Interviewer: A phenylalanine stands out in the site on our target, a chemoreceptor zinc-binding domain-containing protein from Pseudomonadota. The target sequence is: MYAAHKGKYLLLLHFKLHHQLDWEENMNLDTWIDLLLKGEEAPLPMPKEELVLGGLPIDEAIKAHIAWRENWFQALREHNLTNYGCEQVSADNRCKVGQWIYGPGTEYHNYPEYELLRKKHAEFHQCAGEAVRLHEKGYFAEAIVITKRTLPELSSKVGHSFADLLEAVHNEPNKVDA

The starting design, a 78-residue minibinder, is: MSELKRELAEDFDEAEKVLIRAKKSNGGGGASREIRKELRKIKEAIVELSRKHSPPDFYDSLSDRQAELMFIAIKIIE

Predicted starting complex, target first:
């Protein structure tokens, strides 16, 4: 009985299996989205191939969105907006998520969840552009409220809208329209 | 120990006290004219602090909690 006697082989195998089982068995989709939004590693809530919409892995979409927001805020903080001018930031079609929304993602146009995702993502970019405009005019208190409160809330809504669309597609795949 | 962080803490402590009073006096009916007036004065003080400091200093000194309180205050003032 190796479990009771610290057998080298059985103890090591038992330890590895125990740690892996805790990650995978307790992950649901909404929790997984929340962890990705925080920039944390998370075990998958389902097989990786089921976490793809129109060729876009959802984890890659959320990671790209968060990286964009972080790079944008650093540019704002350092007052170096060469690549983040107000009009460029306000546009919702130039980032990776936006390119998907107006490209491959259009096959999901019959899902209400697609339109909600598009709207929340557009609202994110509009608010980010407003923060740039306020910052350029010296309204730093107003800009930082958008940055630290409004944008994280919108990022959460974008991330969970991806989850809602994924579930809708899994439940009613017939509505996809290439 | 920056003086900016101390001044922000004072203003936001005052704002939080006003928000607690607003919740106790009317949990769902909208803030009184007096509450909105008090919050507007505190907001104006914070805005003035933001204009006296560089963006990195101000942006780095504001906590996530303080940003949340400011967001709530702005919504009530509107």
């Amino acid at each position: 009985m190796y479990a009771a006697h610290k057998g080298k082989y059985l103890l090591l195998l038992h330890f590895k299996l125990h740690h892996q089982l805790d990650w995978e068995e307790n992950m649901n989709l909404d929790t997984w989205i929340d962890l990705l939004l925080k920039g944390e590693e998370a075990p998958l809530p389902m097989p990786k191939e089921e976490l793809v919409l129109g060729g876009l892995p959802i984890d890659e979409a959320i990671k790209a969105h968060i990286a964009w927001r972080e790079n944008w805020f650093q540019a704002l903080r350092e007052h170096n907006l060469t690549n983040y001018g107000c009009e460029q930031v306000s546009a919702d079609n130039r980032c990776k998520v936006g390119q998907w929304i107006y490209g491959p993602g259009t096959e999901y146009h019959n899902y209400p969840e697609y339109e909600l995702l598009r709207k929340k993502h557009a609202e994110f970019h509009q608010c980010a552009g407003e923060a740039v405009r306020l910052h350029e005019k010296g309204y730093f208190a107003e800009a930082i409220v958008i940055t630290k409160r409004t944008l994280p809330e919108l990022s959460s809504k974008v991330g969970h809208s991806f989850a809602d669309l994924l579930e809708a597609v899994h439940n009613e795949p017939n509505k996809v329209d290439a | 120990m920056s003086e900016l962080k101390r001044e922000l803490a004072e203003d936001f402590d005052e704002a939080e006290k006003v928000l607690i009073r607003a919740k106790k006096s009317n949990g769902g009916g909208g803030a009184s004219r007096e509450i909105r007036k008090e919050l507007r004065k505190i907001k104006e003080a914070i805005v003035e602090l933001s204009r006296k400091h560089s963006p990195p200093d101000f942006y780095d000194s504001l906590s996530d909690r303080q940003a949340e309180l400011m967001f709530i205050a702005i919504k009530i003032i509107e």

How do they meet?

Designer: That residue, the target's F140, touches the binder's S50, P55, F58 and Y59. It belongs to a hydrophobic surface bordered by the target's positively charged R77, K148 and R149. All structures and binding changes here are computed, not measured. Each variant is made from and compared with the best design so far, the reference.

Interviewer: Does D60G compromise binding relative to the starting design?

Designer: Yes, severely, in the prediction. D60, on the binder's third helix, forms a salt bridge with the target's R77. With glycine, no reliable binding arrangement emerges. Losing the charge pair is a likely cause, though glycine may also loosen the helix.

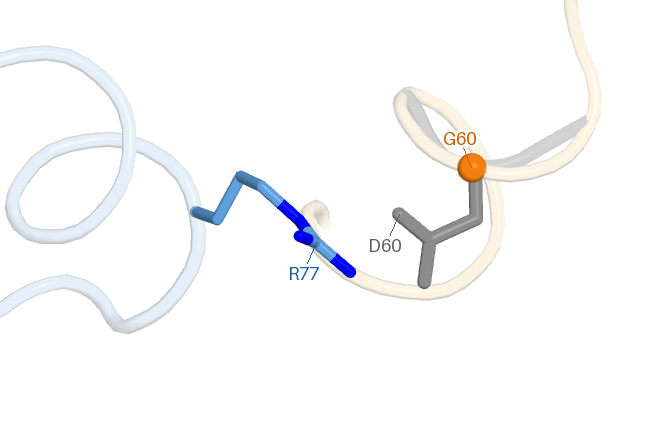
D60G beside the target's R77, with the old side chain gray, the new one orange and target residues blue. Dashes in these pictures mark polar contacts in a single prediction; the description keeps to bonds found in a majority of the models.

Interviewer: Does S50D give better affinity than the reference has?

Designer: No, far poorer predicted affinity. S50, on the binder's second helix, rests against the target's F140, and the variant cannot be placed with confidence. Burying a charge beside that ring is probably costly.

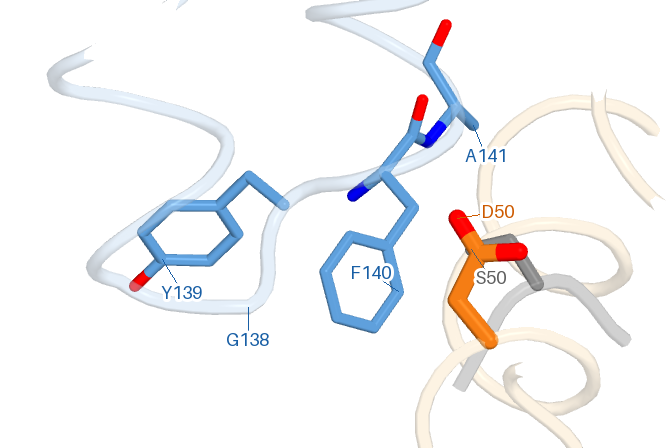
S50D laid onto the earlier design's pose, with the target's G138, Y139, F140 and A141.

Interviewer: Is the binder improved by P56V with A67G?

Designer: It appears not; predicted binding worsens greatly. The binder's P56 contacts the target's R77, while A67, on its fourth helix, contacts the target's K148. The variant has no dependable pose, and I cannot separate the two substitutions' effects.

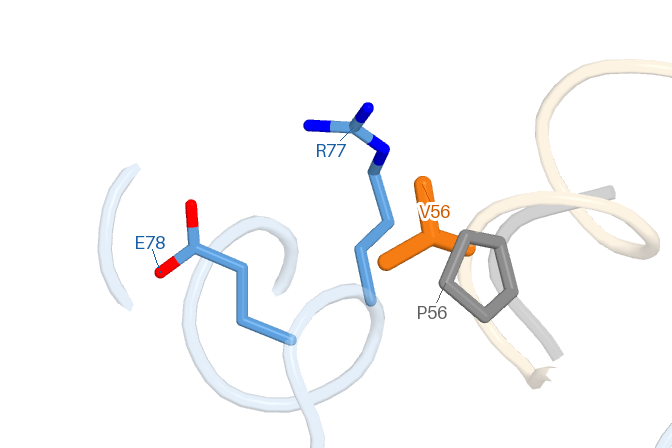
P56V with the target's R77 and E78.

Interviewer: Does F58H make the binder stick better?

Designer: No, modelled binding is much worse. F58, on the binder's third helix, lies against the target's F140 and A141. With histidine the docking becomes uncertain. A bulky polar ring may fit poorly there, but that does not establish a need for phenylalanine.

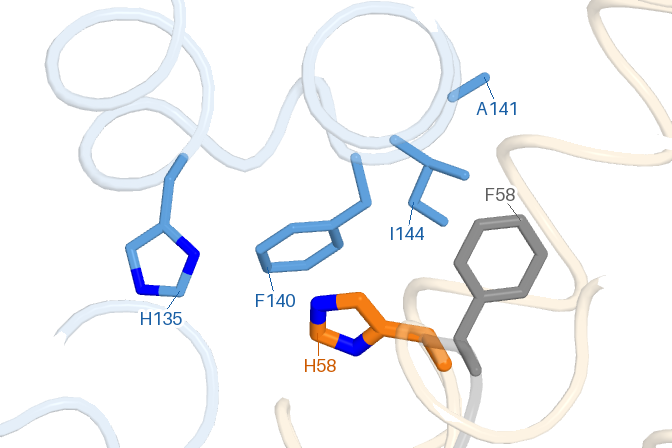
F58H with the target's H135, F140, A141 and I144.

Interviewer: Rate P56D: helps, hurts, or neutral?

Designer: It hurts predicted binding badly. The binder's proline leans on the target's R77, and aspartate leaves no convincing complex. Although an acid could pair with that arginine, the target's E78 is next door and may repel it.

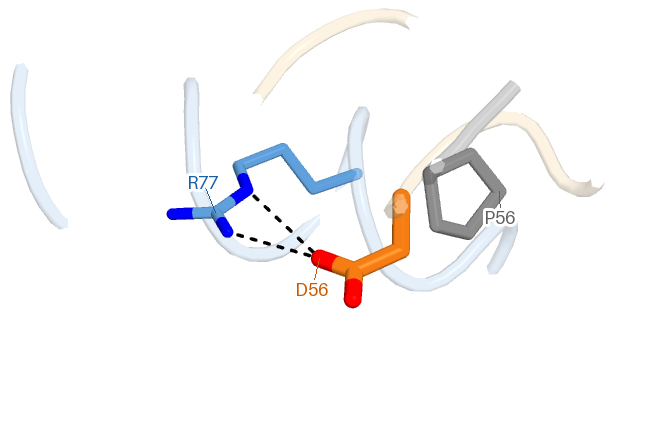
P56D with the target's R77.

Interviewer: Is V47N positive, negative, or null for affinity?

Designer: Null, most likely, by the prediction, so it is not kept. V47, on the binder's second helix, only grazes the target's A141 and E142. Asparagine contacts the target's Y139 and hydrogen-bonds to E142 and the backbone of F140 and A141. The binder's R51 and M70 also gain contacts, while its Y59 and E68 lose some packing. The gains and losses may cancel.

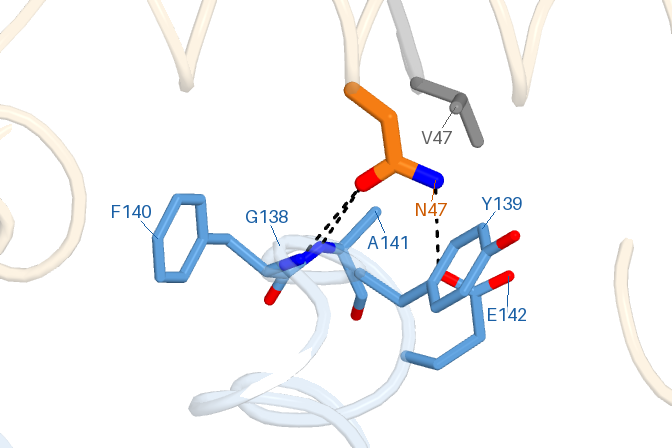
V47N with the target's Y139, F140, A141 and E142.

Interviewer: Does A67L compromise binding?

Designer: Yes, the computed loss is large. Leucine keeps alanine's contact with the target's K148 and reaches I144. However, the binder loses L62's backbone hydrogen bond to K148, E68's salt bridge to the target's R149, and Y59's contact with the target's F73. The added bulk seems to push its neighbours out of position.

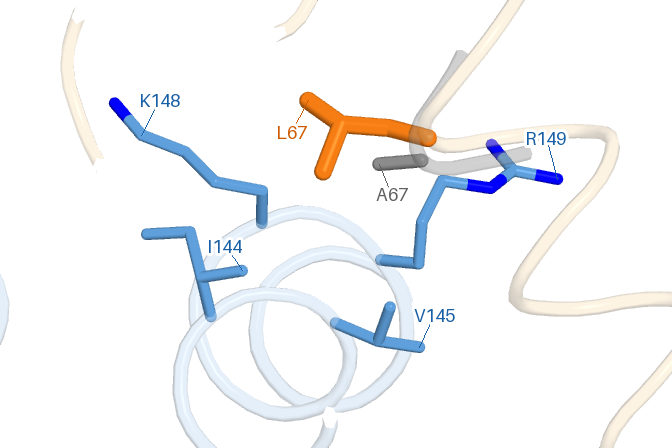
A67L with the target's I144, V145, K148 and R149.

Interviewer: Do S50F and Y59L together give better affinity?

Designer: No, expected affinity is far poorer. In the reference, the binder's S50 touches the target's F140, and its Y59 nestles among the target's F73, L76, R77, H135, F140 and I144, hydrogen-bonding to H135. The variant finds no trustworthy placement. Crowding at 50, underfilling at 59, or both could be responsible.

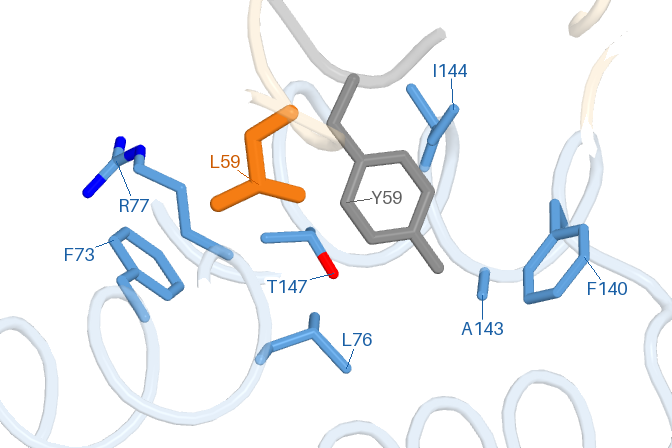
Y59L with target residues including F73, L76, R77, F140 and I144.

Interviewer: Is the binder improved by P56A with Y59R?

Designer: It appears not; modelled binding falls sharply. Both original binder residues touch the target's R77, and the new contacts are too uncertain to describe. Arginine would bring positive charge into a largely hydrophobic pocket beside R77, a plausible problem, but alanine may contribute too.

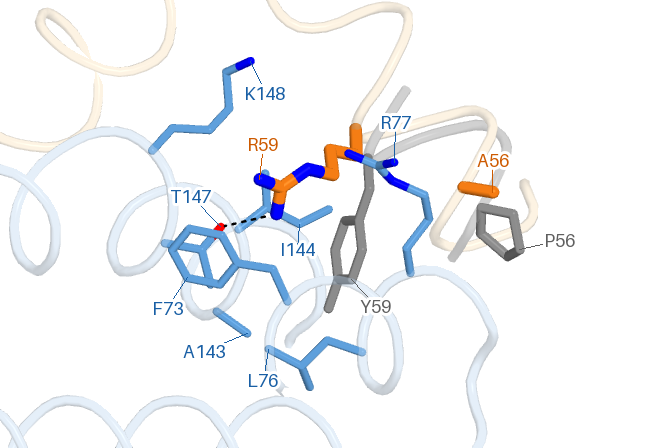
Y59R and P56A with target residues including F73, L76, R77 and I144.

Interviewer: Does E68Q make it stick better?

Designer: No, predicted binding is worse. E68, on the binder's fourth helix, lies along the target's R149 and forms a salt bridge with it. Glutamine, similar in size but neutral, hardly meets that arginine, suggesting that charge holds the pair together.

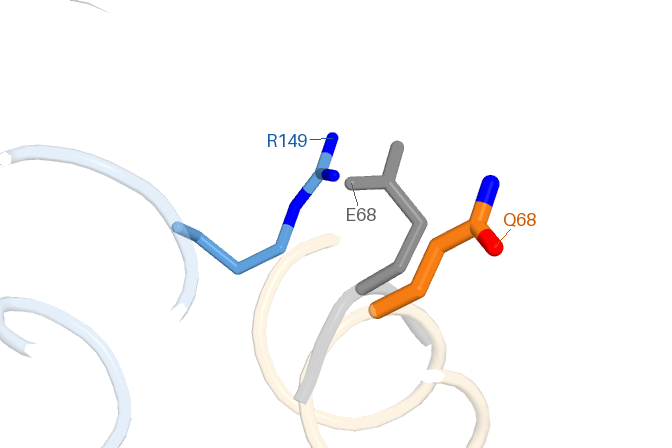
E68Q with the target's R149.

Interviewer: Does D11N with P56K help, hurt, or do neither?

Designer: It helps in the prediction, and this variant becomes the reference. Position 11, on the binder's first helix, has no lasting target contact before or after. Lysine at 56 retains proline's contact with the target's R77, despite their like charges, and adds packing and a salt bridge with the target's E78. That could explain the gain, though neither substitution is isolated.

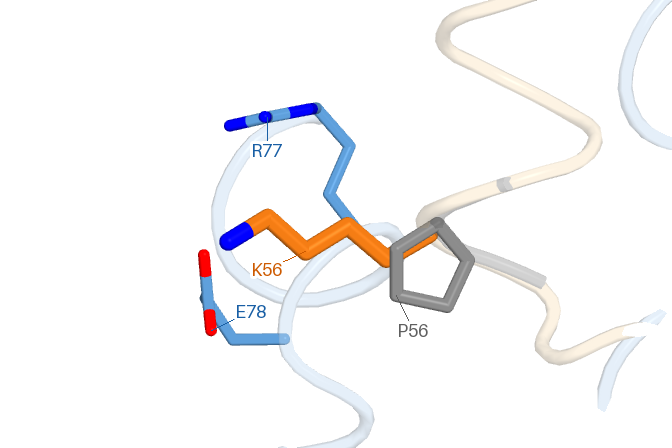
P56K with the target's R77 and E78.

Interviewer: Rate L62I as positive, negative, or null for affinity.

Designer: Positive, as modelled, so it joins the reference. In this binder loop, both residues touch the target's I144 and make a backbone hydrogen bond to its K148. The binder's D64 actually loses its salt bridge to K148. The contacts do not explain the improvement.

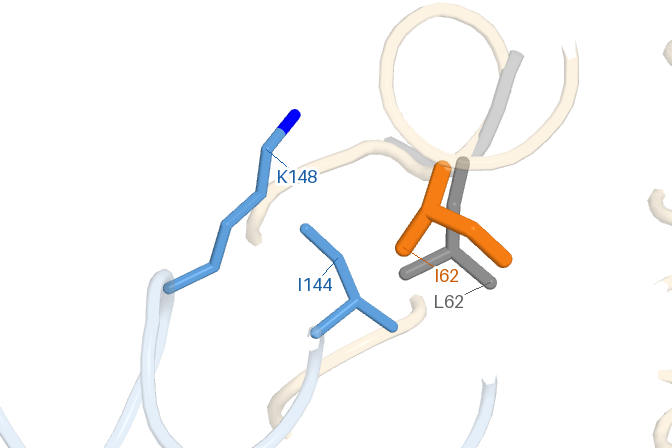
L62I with the target's I144 and K148.

Interviewer: Do S25K and I35L compromise binding?

Designer: No, predicted binding about matches the reference, which stays unchanged. These positions, on the binder's first and second helices, make no persistent target contact in either version, which probably explains the indifference.

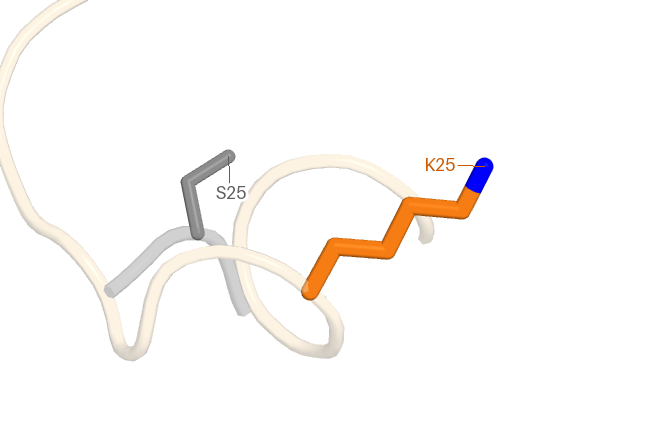
S25K, with the old binder laid onto the new pose and no target residue close enough to draw.

Interviewer: Does K56H with E68R give better affinity?

Designer: No, far poorer computed affinity. Histidine hydrogen-bonds to the target's R77 but gives up lysine's salt bridge with E78. Arginine replaces the binder's salt bridge to the target's R149 with a nearby like charge. Given E68Q, I suspect that reversal, though histidine may share the blame.

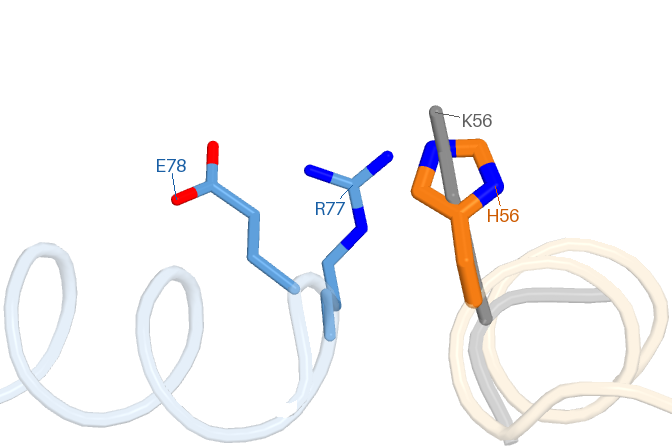
K56H with the target's R77 and E78.

Interviewer: Is the binder improved by K52E with Y59F?

Designer: It appears not; expected binding drops steeply. Position 52, on the binder's second helix, has no stable target contact either way. Phenylalanine at 59 still touches the target's F73, L76, R77 and I144, but loses packing against H135 and F140, the hydrogen bond to H135 and a backbone hydrogen bond to K148. The binder's K56 also loses its bridge to the target's E78. Tyrosine's hydroxyl may seat the ring, though an effect of K52E cannot be excluded.

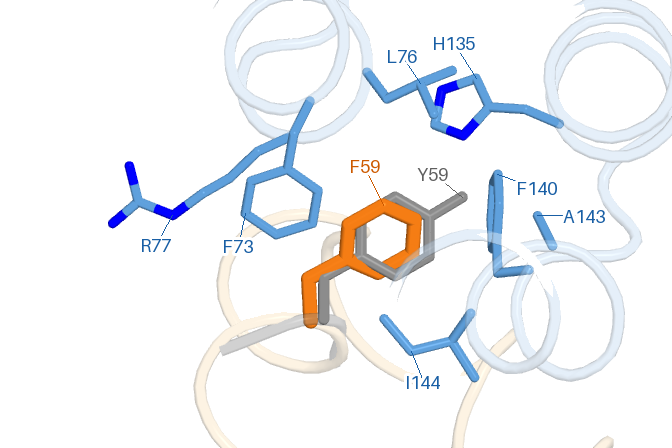
Y59F with target residues including F73, R77, H135, F140 and I144.

Interviewer: Does Y59L alone make the binder stick better?

Designer: No, it makes predicted binding far worse. Leucine keeps contact with the target's F73 and R77 and the backbone bond to K148, but no longer reaches L76, H135, F140 or I144. The binder's K56 trades its salt bridge for a backbone hydrogen bond with R77. This pocket appears to need tyrosine's reach and polar tip.

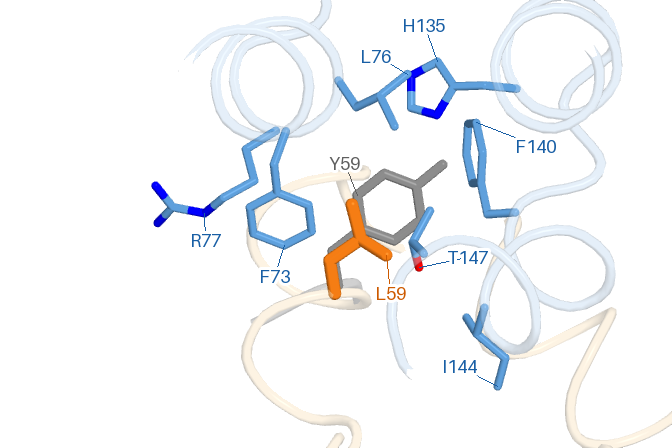
Y59L with target residues including F73, L76, H135, F140 and I144.

Interviewer: Rate K5A: helps, hurts, or neutral?

Designer: Neutral in the prediction, and it is not carried forward. Neither residue at this spot on the binder's first helix engages the target consistently, so there is probably little to gain or lose.

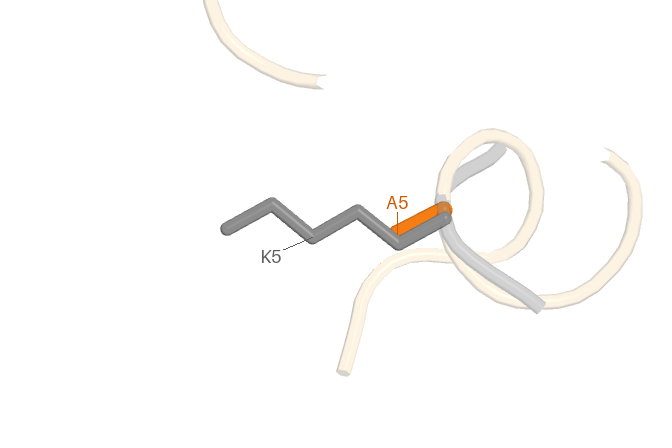
K5A, with no target residue close enough to draw.

Interviewer: Is F58S positive, negative, or null for affinity?

Designer: Positive, by the prediction, making this the reference. Serine keeps contact with the target's F140 but lets go of A141. The binder's K43 now meets the target's E142, and its V47 settles against the target's Y139 and E142, although its K56 loses the bridge to E78. A small side chain may let the second helix approach more closely, which the bulkier histidine would not allow.

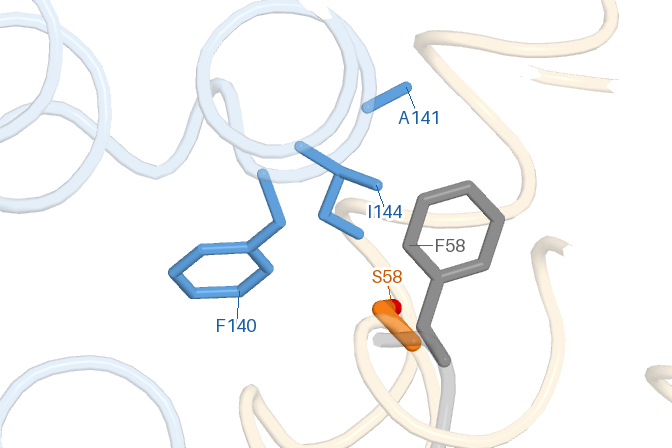
F58S with the target's F140, A141 and I144.

Interviewer: Which design is best overall?

Designer: The one carrying D11N, P56K, F58S and L62I. It has a confidently modelled interface and is predicted to bind far better than the start. Its sequence is: MSELKRELAENFDEAEKVLIRAKKSNGGGGASREIRKELRKIKEAIVELSRKHSPKDSYDSISDRQAELMFIAIKIIE

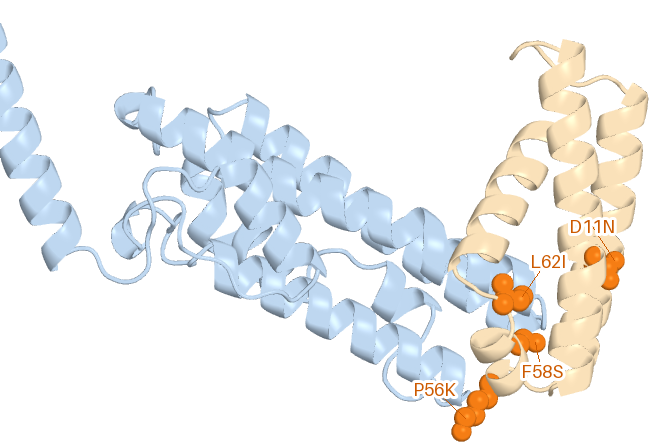
The whole final complex, with the target pale blue, the binder pale orange and side chains that differ from the start as orange spheres.

Interviewer: What does this target want from a binder?

Designer: The predictions favor a tyrosine at binder position 59, filling the hydrophobic pocket and hydrogen-bonding to the target's H135. They favor acids at 60 and 68, paired with the target's R77 and R149, and isoleucine at 62 against its I144. The binder's M70 and F71 cover the target's V145, though no variant tests them.

They also favor small binder side chains at the close approaches: serine at 50 and 58, and alanine over leucine at 67. Lysine looks suitable at 56, with the caveats that it comes with D11N and that its salt bridge is absent from the final design.

On the binder, they argue against aspartate at 50 or 56, histidine at 58, replacing Y59, and removing the negative charge at 60 or 68. Extra contacts at one position bring no predicted benefit in themselves, so check what the neighbours lose.